# Editing an antibody Fv against a Methanosarcinales [Fe-S]-binding protein

The target is an [Fe-S]-binding protein from Methanosarcinales.

Target sequence: MIEMKLMIEVPKSVIRNPIISEVVLNTKAKLNIEKAKIDHDGGQVILSVEDEDVERVVSAFKKWGARVKKIKHPVVMDDNACISCGACISVCPTDVFSFDDDGNIRVEEEKCIMCELCVYMCPVDALNVLE

Starting Fv, with heavy (HC) and light (LC) chains each numbered sequentially: VH: QVQLQESGPGLVEPSGTLSLTCAVSGGSFDDRIVWTWVRQTPGTGLEWIGEIDYSGDTYYNPSLKSRVTISVDKSKNQFSLKLSSVIAADTAAYYCARFYFGIWAFDYWGQGTLVTVSS VL: DIQMTQSPSSLSASVGDRVSITCRASQNINKNLNWYQQKPGKAPKLLINAATDLQSGVPSRVSGSGSGTDFTLTISSLQSEDFATYYCQQFFDDSLTFGQGTKVEIK

Co-folded model of the target and the binder:
């Protein structure tokens, strides 16, 4: 099953409503919450959803007045900065990083849960996670 | 502080292409920002044309979508508007602006540039 | 598209008057509405965010109220610098729309 990551910007007018549960009930889609930042000015929620459900889920959030953006690259590596030390492999809980046949770092970005552990551990600051 | 400035020809012939550039200074990357074109006529007021984010993803006003292209040149810190097949009704003041999701509003605007469609 | 209808299209008032401008949305937009002021030859300036939240530097005589479909901008004691056109703008959906504007003329 292919999953898509969605960034949901939630305005303050609806932040106190149970929008995530209402979207689940209305679409029957399973949503996995990757990250959430919520305050009195609104919120940002990052979700993963199965590709077949994406359009229904996007439509449901938009009916609440949320803005939805598809996240194409949850983690980005600067190949020029990377020294292939493997620190990111050691800390990643979902096996985003591995060595390829040439000893370079392979990135399977679809596995990323945006936890940022690799960003903190990279000795040359070669990795960025969205936000 | 972010500053925006429009540039481009002020006169375009009917059926031609309107082409404008917005130079951005003082801005930094933020995935909660979109760069926007808005136009204004005395008869129709303010009309949102479309937007582009830093990654190049665009969204356009459905009424204009078939004629609009918005693009970004990251190396020059500029974004552009092209409106094809122009008619007299496209005569307007054109603004570039920033929409920021932190406040959900247009927080910075260019000074505007008048574009006239006439022969 | 969500249509935004402002009323009145124009008004004339004296310094010190209380004036109100209304904006009606074609559907429920919660409080997802901004108010802008535009003076001749200038770009619009944000006054009110999210129906009620006054921007920094905006005088306290300016206020916003409403939710759902009906919204009001009020200037409690009109001053000479309030001569301008006022626009509402919804941010409920991705296709942003503005009201047609209300011109406030000071006599």
């Amino acid at each position: 099953m292919i999953e898509m990551k969605l960034m949901i910007e939630v305005p303050k007018s609806v932040i106190r409503n149970p929008i995530i549960s209402e979207v689940v009930l209305n679409t029957k889609a399973k949503l996995n919450i990757e990250k959430a930042k919520i305050d009195h000015d609104g919120g940002q929620v990052i979700l993963s959803v199965e590709d077949e459900d994406v359009e229904r889920v996007v439509s449901a959030f938009k009916k609440w007045g949320a803005r939805v953006k598809k996240i194409k690259h949850p983690v980005v590596m600067d190949d020029n900065a990377c020294i292939s030390c493997g620190a990111c492999i050691s800390v990643c809980p979902t096996d985003v990083f591995s060595f390829d046949d040439d000893g370079n770092i392979r990135v399977e970005e679809e596995k990323c849960i945006m936890c940022e552990l690799c960003v903190y551990m990279c000795p040359v600051d070669a990795l960025n996670v969205l936000e | 502080q972010v500053q925006l400035q429009e540039s481009g020809p002020g006169l375009v012939e009917p059926s031609g292409t309107l082409s404008l550039t917005c130079a951005v200074s003082g801005g930094s990357f933020d995935d909660r920002i979109v760069w926007t074109w808005v136009r204004q006529t005395p008869g129709t007021g303010l009309e949102w044309i479309g937007e582009i984010d830093y990654s190049g993803d665009t969204y356009y006003n459905p009424s204009l979508k078939s004629r609009v292209t918005i693009s970004v040149d990251k190396s020059k810190n500029q974004f552009s508007l092209k409106l094809s097949s122009v008619i007299a009704a496209d005569t307007a003041a054109y603004y570039c602006a920033r929409f920021y999701f932190g406040i959900w509003a247009f927080d910075y605007w260019g000074q505007g540039t008048l574009v006239t469609v006439s022969s | 598209d969500i249509q935004m209808t402002q009323s009145p299209s124009s008004l004339s008032a004296s310094v010190g008057d209380r004036v109100s401008i209304t904006c009606r949305a074609s559907q429920n937009i919660n409080k997802n509405l901004n108010w802008y002021q535009q003076k001749p030859g200038k770009a619009p300036k944000l006054l009110i965010n999210a129906a009620t939240d006054l921007q920094s530097g905006v005088p306290s005589r300016v206020s916003g109220s409403g939710s759902g479909t009906d919204f009001t901008l009020t200037i409690s004691s009109l001053q000479s610098e309030d001569f301008a056109t006022y626009y509402c703008q919804q941010f409920f959906d991705d296709s942003l729309t503005f009201g047609q504007g209300t011109k406030v003329e000071i006599k």

All structures and binding effects here are computed rather than measured.

## Trial 1

Does LC F91->S damage the interface between this binder and the target?

Result: Yes, binding is predicted to suffer. LC F91, in CDR-L3, rests against target P11, and with serine there the complex has no reliable pose. Aromatic rings pair well with proline, and a small polar side chain probably cannot fill the same space. The starting design remains the baseline.

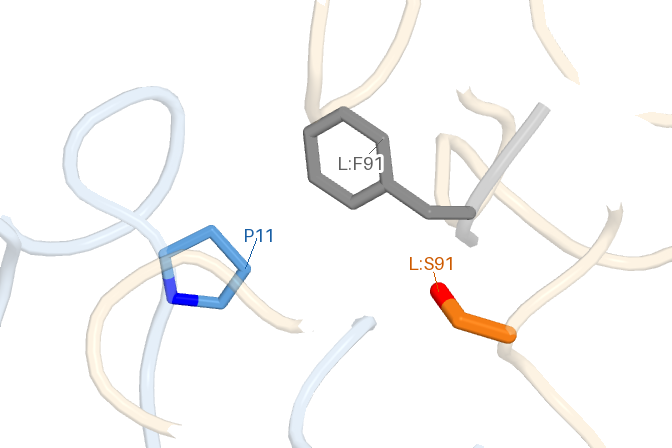
LC F91->S beside target P11, with the old side chain in gray, the new one in orange and the target's residues in blue. In every panel, a dashed line is a polar contact in that particular model; the discussion ignores those that don't recur across predictions.

## Trial 2

Suppose someone swaps in HC R32->I, HC D53->R and LC F92->S. Is that an upgrade for binding?

Result: No, it is a large predicted downgrade. In the baseline, HC R32 in CDR-H1 forms a salt bridge with target E9, HC D53 in CDR-H2 forms one with target K69, and LC F92 in CDR-L3 lies against target K63, W64 and G65.

The edits remove one charge, reverse another next to a lysine and take away a ring. No dependable pose emerges. Any of the three could be responsible, and none is kept.

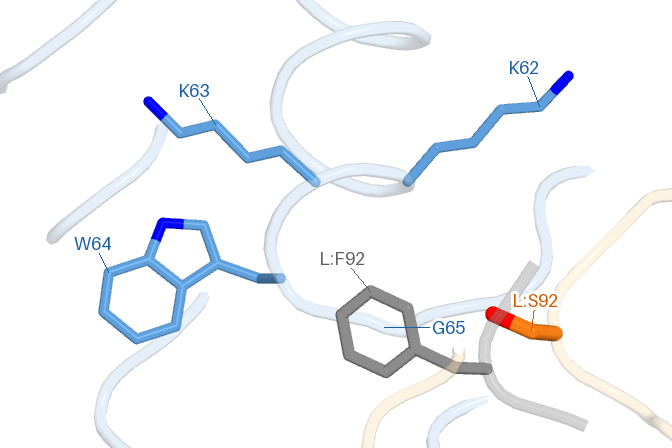
LC F92->S with target K62, K63, W64 and G65.

## Trial 3

Do HC R32->K, LC F91->L and LC F92->L leave the target bound more firmly than the baseline does?

Result: No, far less firmly, by prediction. Lysine keeps the positive charge that faces target E9, and the leucines keep hydrophobic groups at the positions that meet target P11 and K63 to G65. Even so, the binder finds no convincing placement. Shape and reach may matter as well as chemical class, though the edits cannot be judged separately. The baseline stands.

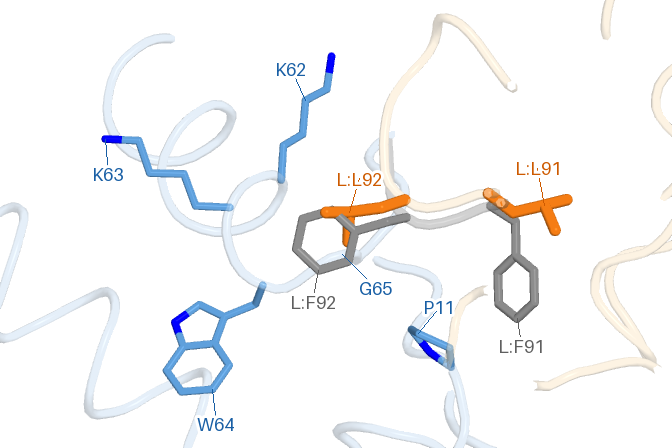
LC F91->L and LC F92->L, laid onto the earlier design's pose, with target P11 and K62 to G65.

## Trial 4

What is the impact of LC F92->A on binding strength?

Result: Predicted binding strength decreases. Alanine cuts the side chain that covers target K63, W64 and G65 down to a methyl group, and the pose becomes uncertain. Because this edit comes alone, it suggests that the position needs more bulk to meet the end of the target's helix. It is discarded.

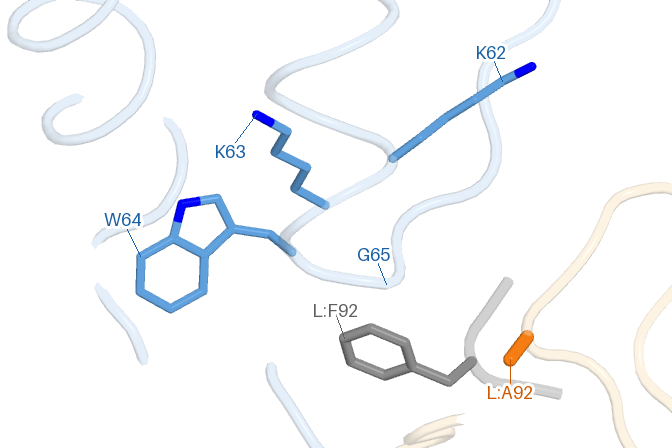
LC F92->A near target K62, K63, W64 and G65.

## Trial 5

Does LC F92->M undermine what the baseline already does well?

Result: No, it is predicted to build on it. Methionine keeps only target G65 of the ring's three partners, but contacts appear on the other chain. HC D31 gains a hydrogen bond to target Q44, and HC Y54 settles against target M7 and K69.

A plausible reading is that this long, flexible side chain supplies the bulk alanine lacks while letting the heavy chain seat better than the rigid ring allows. The edit joins the baseline.

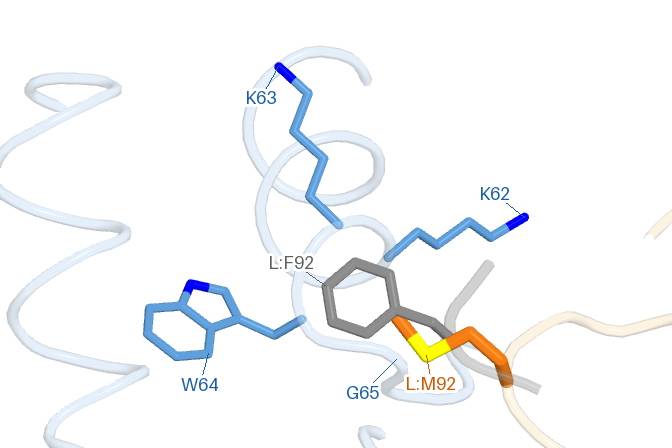
LC F92->M alongside target K62, K63, W64 and G65.

## Trial 6

Is HC D31->S harmful to the interface?

Result: No, it likely benefits binding in the model. The aspartate, in CDR-H1, touches target M7 and hydrogen-bonds to target Q44. Serine gives up that bond, keeps M7, and both contacts target L130 and hydrogen-bonds to its backbone.

A small neutral side chain probably sits more comfortably than a charge between these two hydrophobic residues. The edit is carried forward.

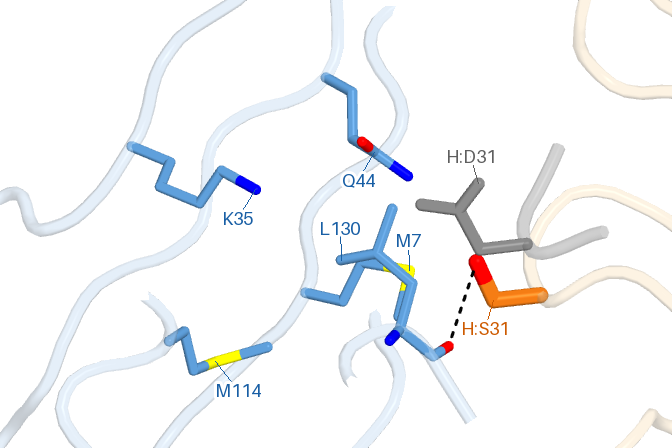
HC D31->S with nearby target residues including M7, Q44 and L130.

## Trial 7

Would swapping in HC I103->D be an upgrade?

Result: No, the prediction is a steep downgrade. HC I103, in CDR-H3, has no consistent contact with the target, yet the aspartate variant cannot be placed with confidence. The contacts do not explain this. The isoleucine may support the loop that presents HC F101 and HC W104 to the target, and it stays.

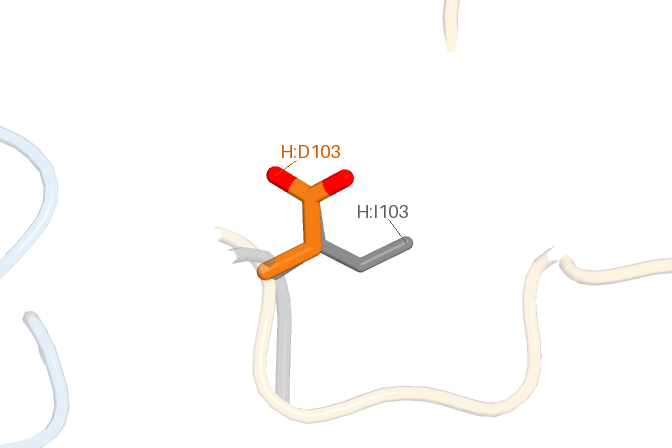
HC I103->D, with no target residue close enough to be drawn.

## Trial 8

With HC E51->Y, is the target held more firmly than in the baseline?

Result: No, it is expected to be held much less firmly. The CDR-H2 glutamate forms a salt bridge with target R67. Tyrosine makes no lasting target contact, and the binder adopts a different pose. The lost charge may contribute, but the shift suggests that the bulky ring does not fit the original arrangement. The edit is dropped.

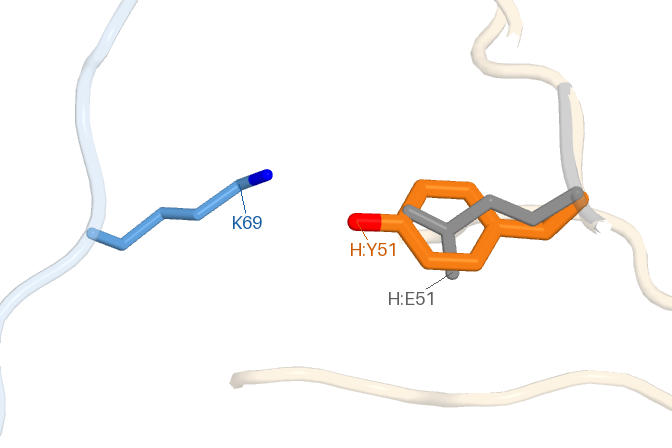
HC E51->Y and target K69, with the old binder laid onto the new pose.

## Trial 9

How do HC S55->D, HC W104->F and LC N30->L together affect binding strength?

Result: Computed binding strength increases. In CDR-H2, HC S55 has a hydrogen bond to target K69, whereas aspartate lies against that lysine and forms salt bridges with both it and target K72. In CDR-H3, phenylalanine keeps all of the tryptophan's partners: target E9, V10, P11 and R67. In CDR-L1, LC N30 only grazes target S13, V14 and W64, while leucine makes a hydrophobic contact with W64.

Elsewhere, the backbone of HC S31 gains a hydrogen bond to target R67, and HC R32 presses against target E9. HC E51 and LC D94 both lose their salt bridges to R67, so those bridges appear dispensable. Each edit makes chemical sense, but none can be credited alone. All three enter the baseline.

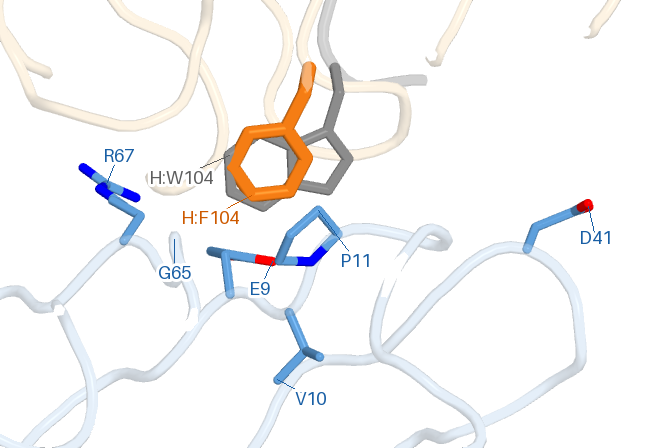
HC W104->F among target residues including E9, V10, P11 and R67.

## Trial 10

Does HC F104->N undercut the baseline's hold on the target?

Result: Yes, it is predicted to undermine it severely. The ring covers target E9, V10, P11 and R67, and with asparagine no trustworthy pose remains. Tryptophan and phenylalanine both serve here, which suggests that the patch needs a broad, largely nonpolar face that a small amide cannot offer. Phenylalanine is retained.

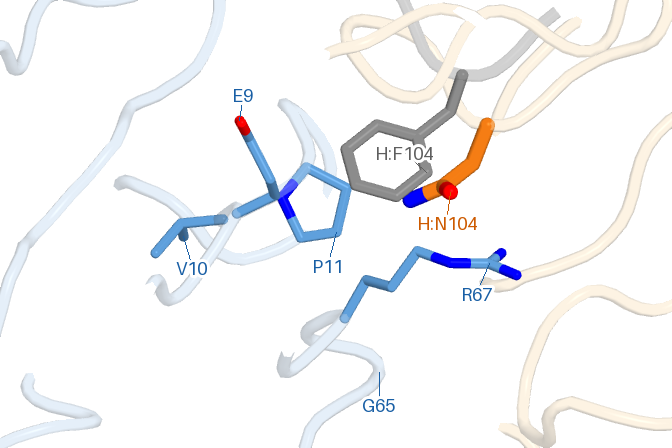
HC F104->N with target E9, V10, P11, G65 and R67.

## Trial 11

Does the interface suffer from HC Y54->F?

Result: No, predicted binding holds about level. Both rings at this CDR-H2 position lie against target K69 and L130, so the hydroxyl seems to add little. Neighbouring HC D55 loses its salt bridge to target K72 without an evident cost. With no clear gain, the baseline keeps tyrosine.

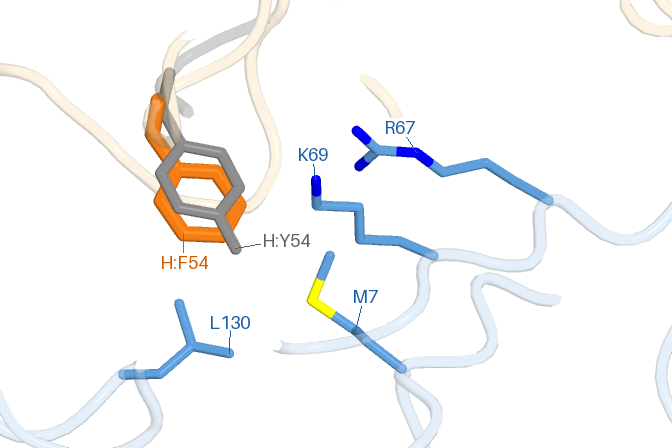
HC Y54->F near target M7, R67, K69 and L130.

## Trial 12

Suppose the edit is LC L30->I. Does that upgrade binding?

Result: No, it is more of a wash in the prediction. Leucine touches target W64, and isoleucine touches target V14 instead. One hydrophobic contact apparently substitutes for the other, and leucine stays in the baseline.

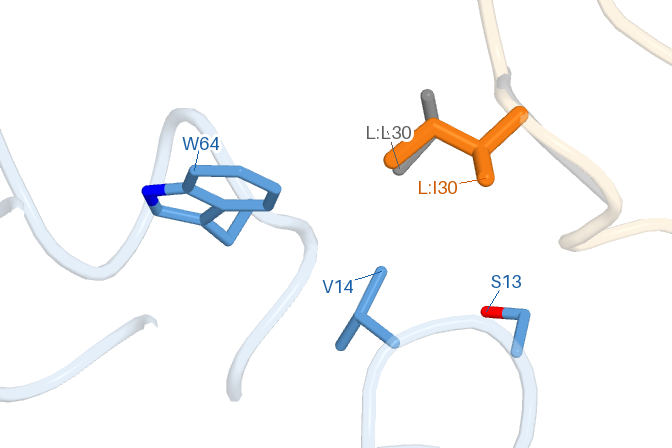
LC L30->I with target S13, V14 and W64.

## Trial 13

Is the target bound more firmly with HC Y54->G, HC D55->S and LC M92->P?

Result: No, the modelled binding is far less firm. Glycine loses the ring's contacts with target K69 and L130. Serine replaces two salt bridges, to target K69 and K72, with a hydrogen bond to K69. Proline gives up target G65 and only brushes target K62.

HC S31 also loses its contacts with target M7, R67 and L130. LC N32 gains a hydrogen bond to the backbone of target W64 and LC F91 closes on target P11, but these evidently do not compensate. The heavy chain's grip seems to loosen, although no single edit can be blamed. The baseline is unchanged.

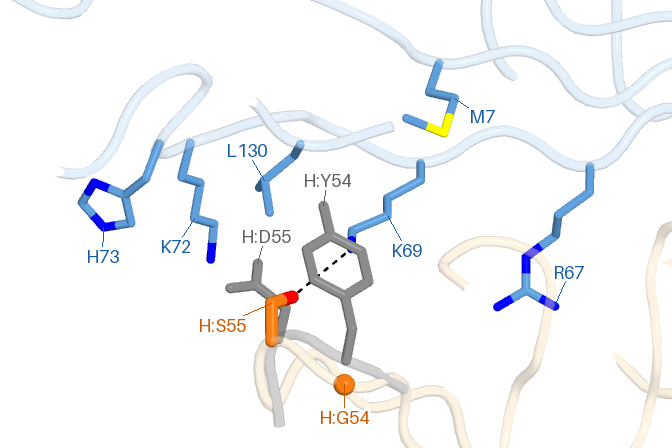
HC Y54->G and HC D55->S with target residues including K69, K72 and L130.

## Trial 14

What does HC D30->Y do to binding strength?

Result: Predicted binding strength is essentially unaffected. Either side chain at this CDR-H1 position only skims target E131, so it appears peripheral.

HC E51 and LC D94 regain their salt bridges to target R67, while HC S31 loses its backbone bond to R67 and HC R32 packs less against target E9. The two arrangements seem roughly equivalent, and the edit is not adopted.

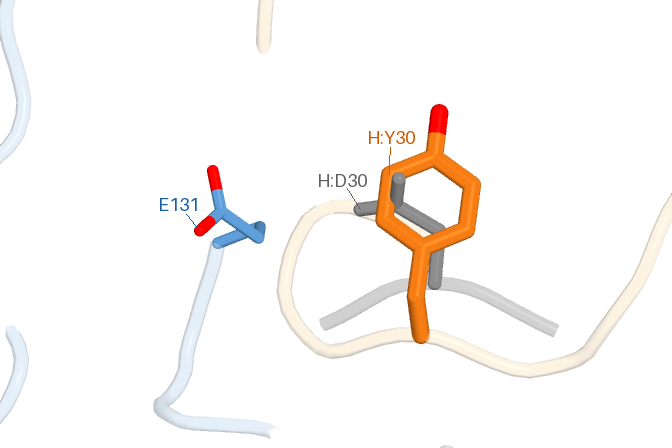
HC D30->Y next to target E131.

## Trial 15

Do HC D55->S, LC N32->M and LC F91->G undermine what the baseline does well?

Result: Yes, the computed setback is large, and no credible pose is found. Serine removes the charge that pairs with target K69 and K72. Methionine cannot reproduce the hydrogen bond from LC N32, in CDR-L1, to target S13. Glycine deletes a ring that now only lightly meets target P11 and G65 but may still brace CDR-L3. Their shares of the loss are unknown, and none is kept.

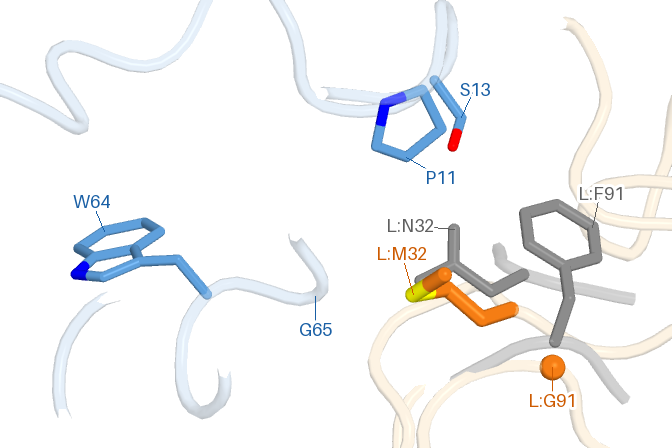
LC N32->M and LC F91->G with target P11, S13, W64 and G65.

## The best design

The design from trial 9 is the best overall, carrying HC D31->S, HC S55->D, HC W104->F, LC N30->L and LC F92->M. It is predicted to bind far better than the start, with moderate confidence in its interface.

Final sequence: VH: QVQLQESGPGLVEPSGTLSLTCAVSGGSFDSRIVWTWVRQTPGTGLEWIGEIDYDGDTYYNPSLKSRVTISVDKSKNQFSLKLSSVIAADTAAYYCARFYFGIFAFDYWGQGTLVTVSS VL: DIQMTQSPSSLSASVGDRVSITCRASQNILKNLNWYQQKPGKAPKLLINAATDLQSGVPSRVSGSGSGTDFTLTISSLQSEDFATYYCQQFMDDSLTFGQGTKVEIK

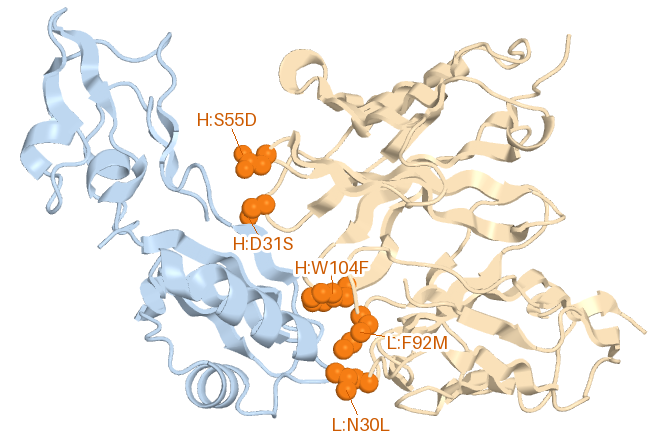
The whole final complex, with the target in pale blue, the binder in pale orange and side chains that differ from the start as orange spheres.

## What does this target want from a binder?

The predictions favor an aromatic ring at HC 104 over target E9, V10, P11 and R67, accompanied by HC F101 and by HC R32 pairing with E9. Toward target K69 and K72 they favor acidic side chains at HC 53, 55 and 57, with tyrosine or phenylalanine at HC 54. Between target M7 and L130, a small neutral serine at HC 31 is preferred to aspartate.

On the light chain, they favor flexible methionine at LC 92 against target G65 and phenylalanine at LC 91, with leucine or isoleucine at LC 30. The best model also pairs LC N32 with target S13, LC D53 with target K12 and LC D94 with target K62, though none of these is tested alone.

The predictions argue against small side chains at LC 91, LC 92 or HC 104, tyrosine at HC 51 and aspartate at HC 103, even though the isoleucine there has no steady contact with the target.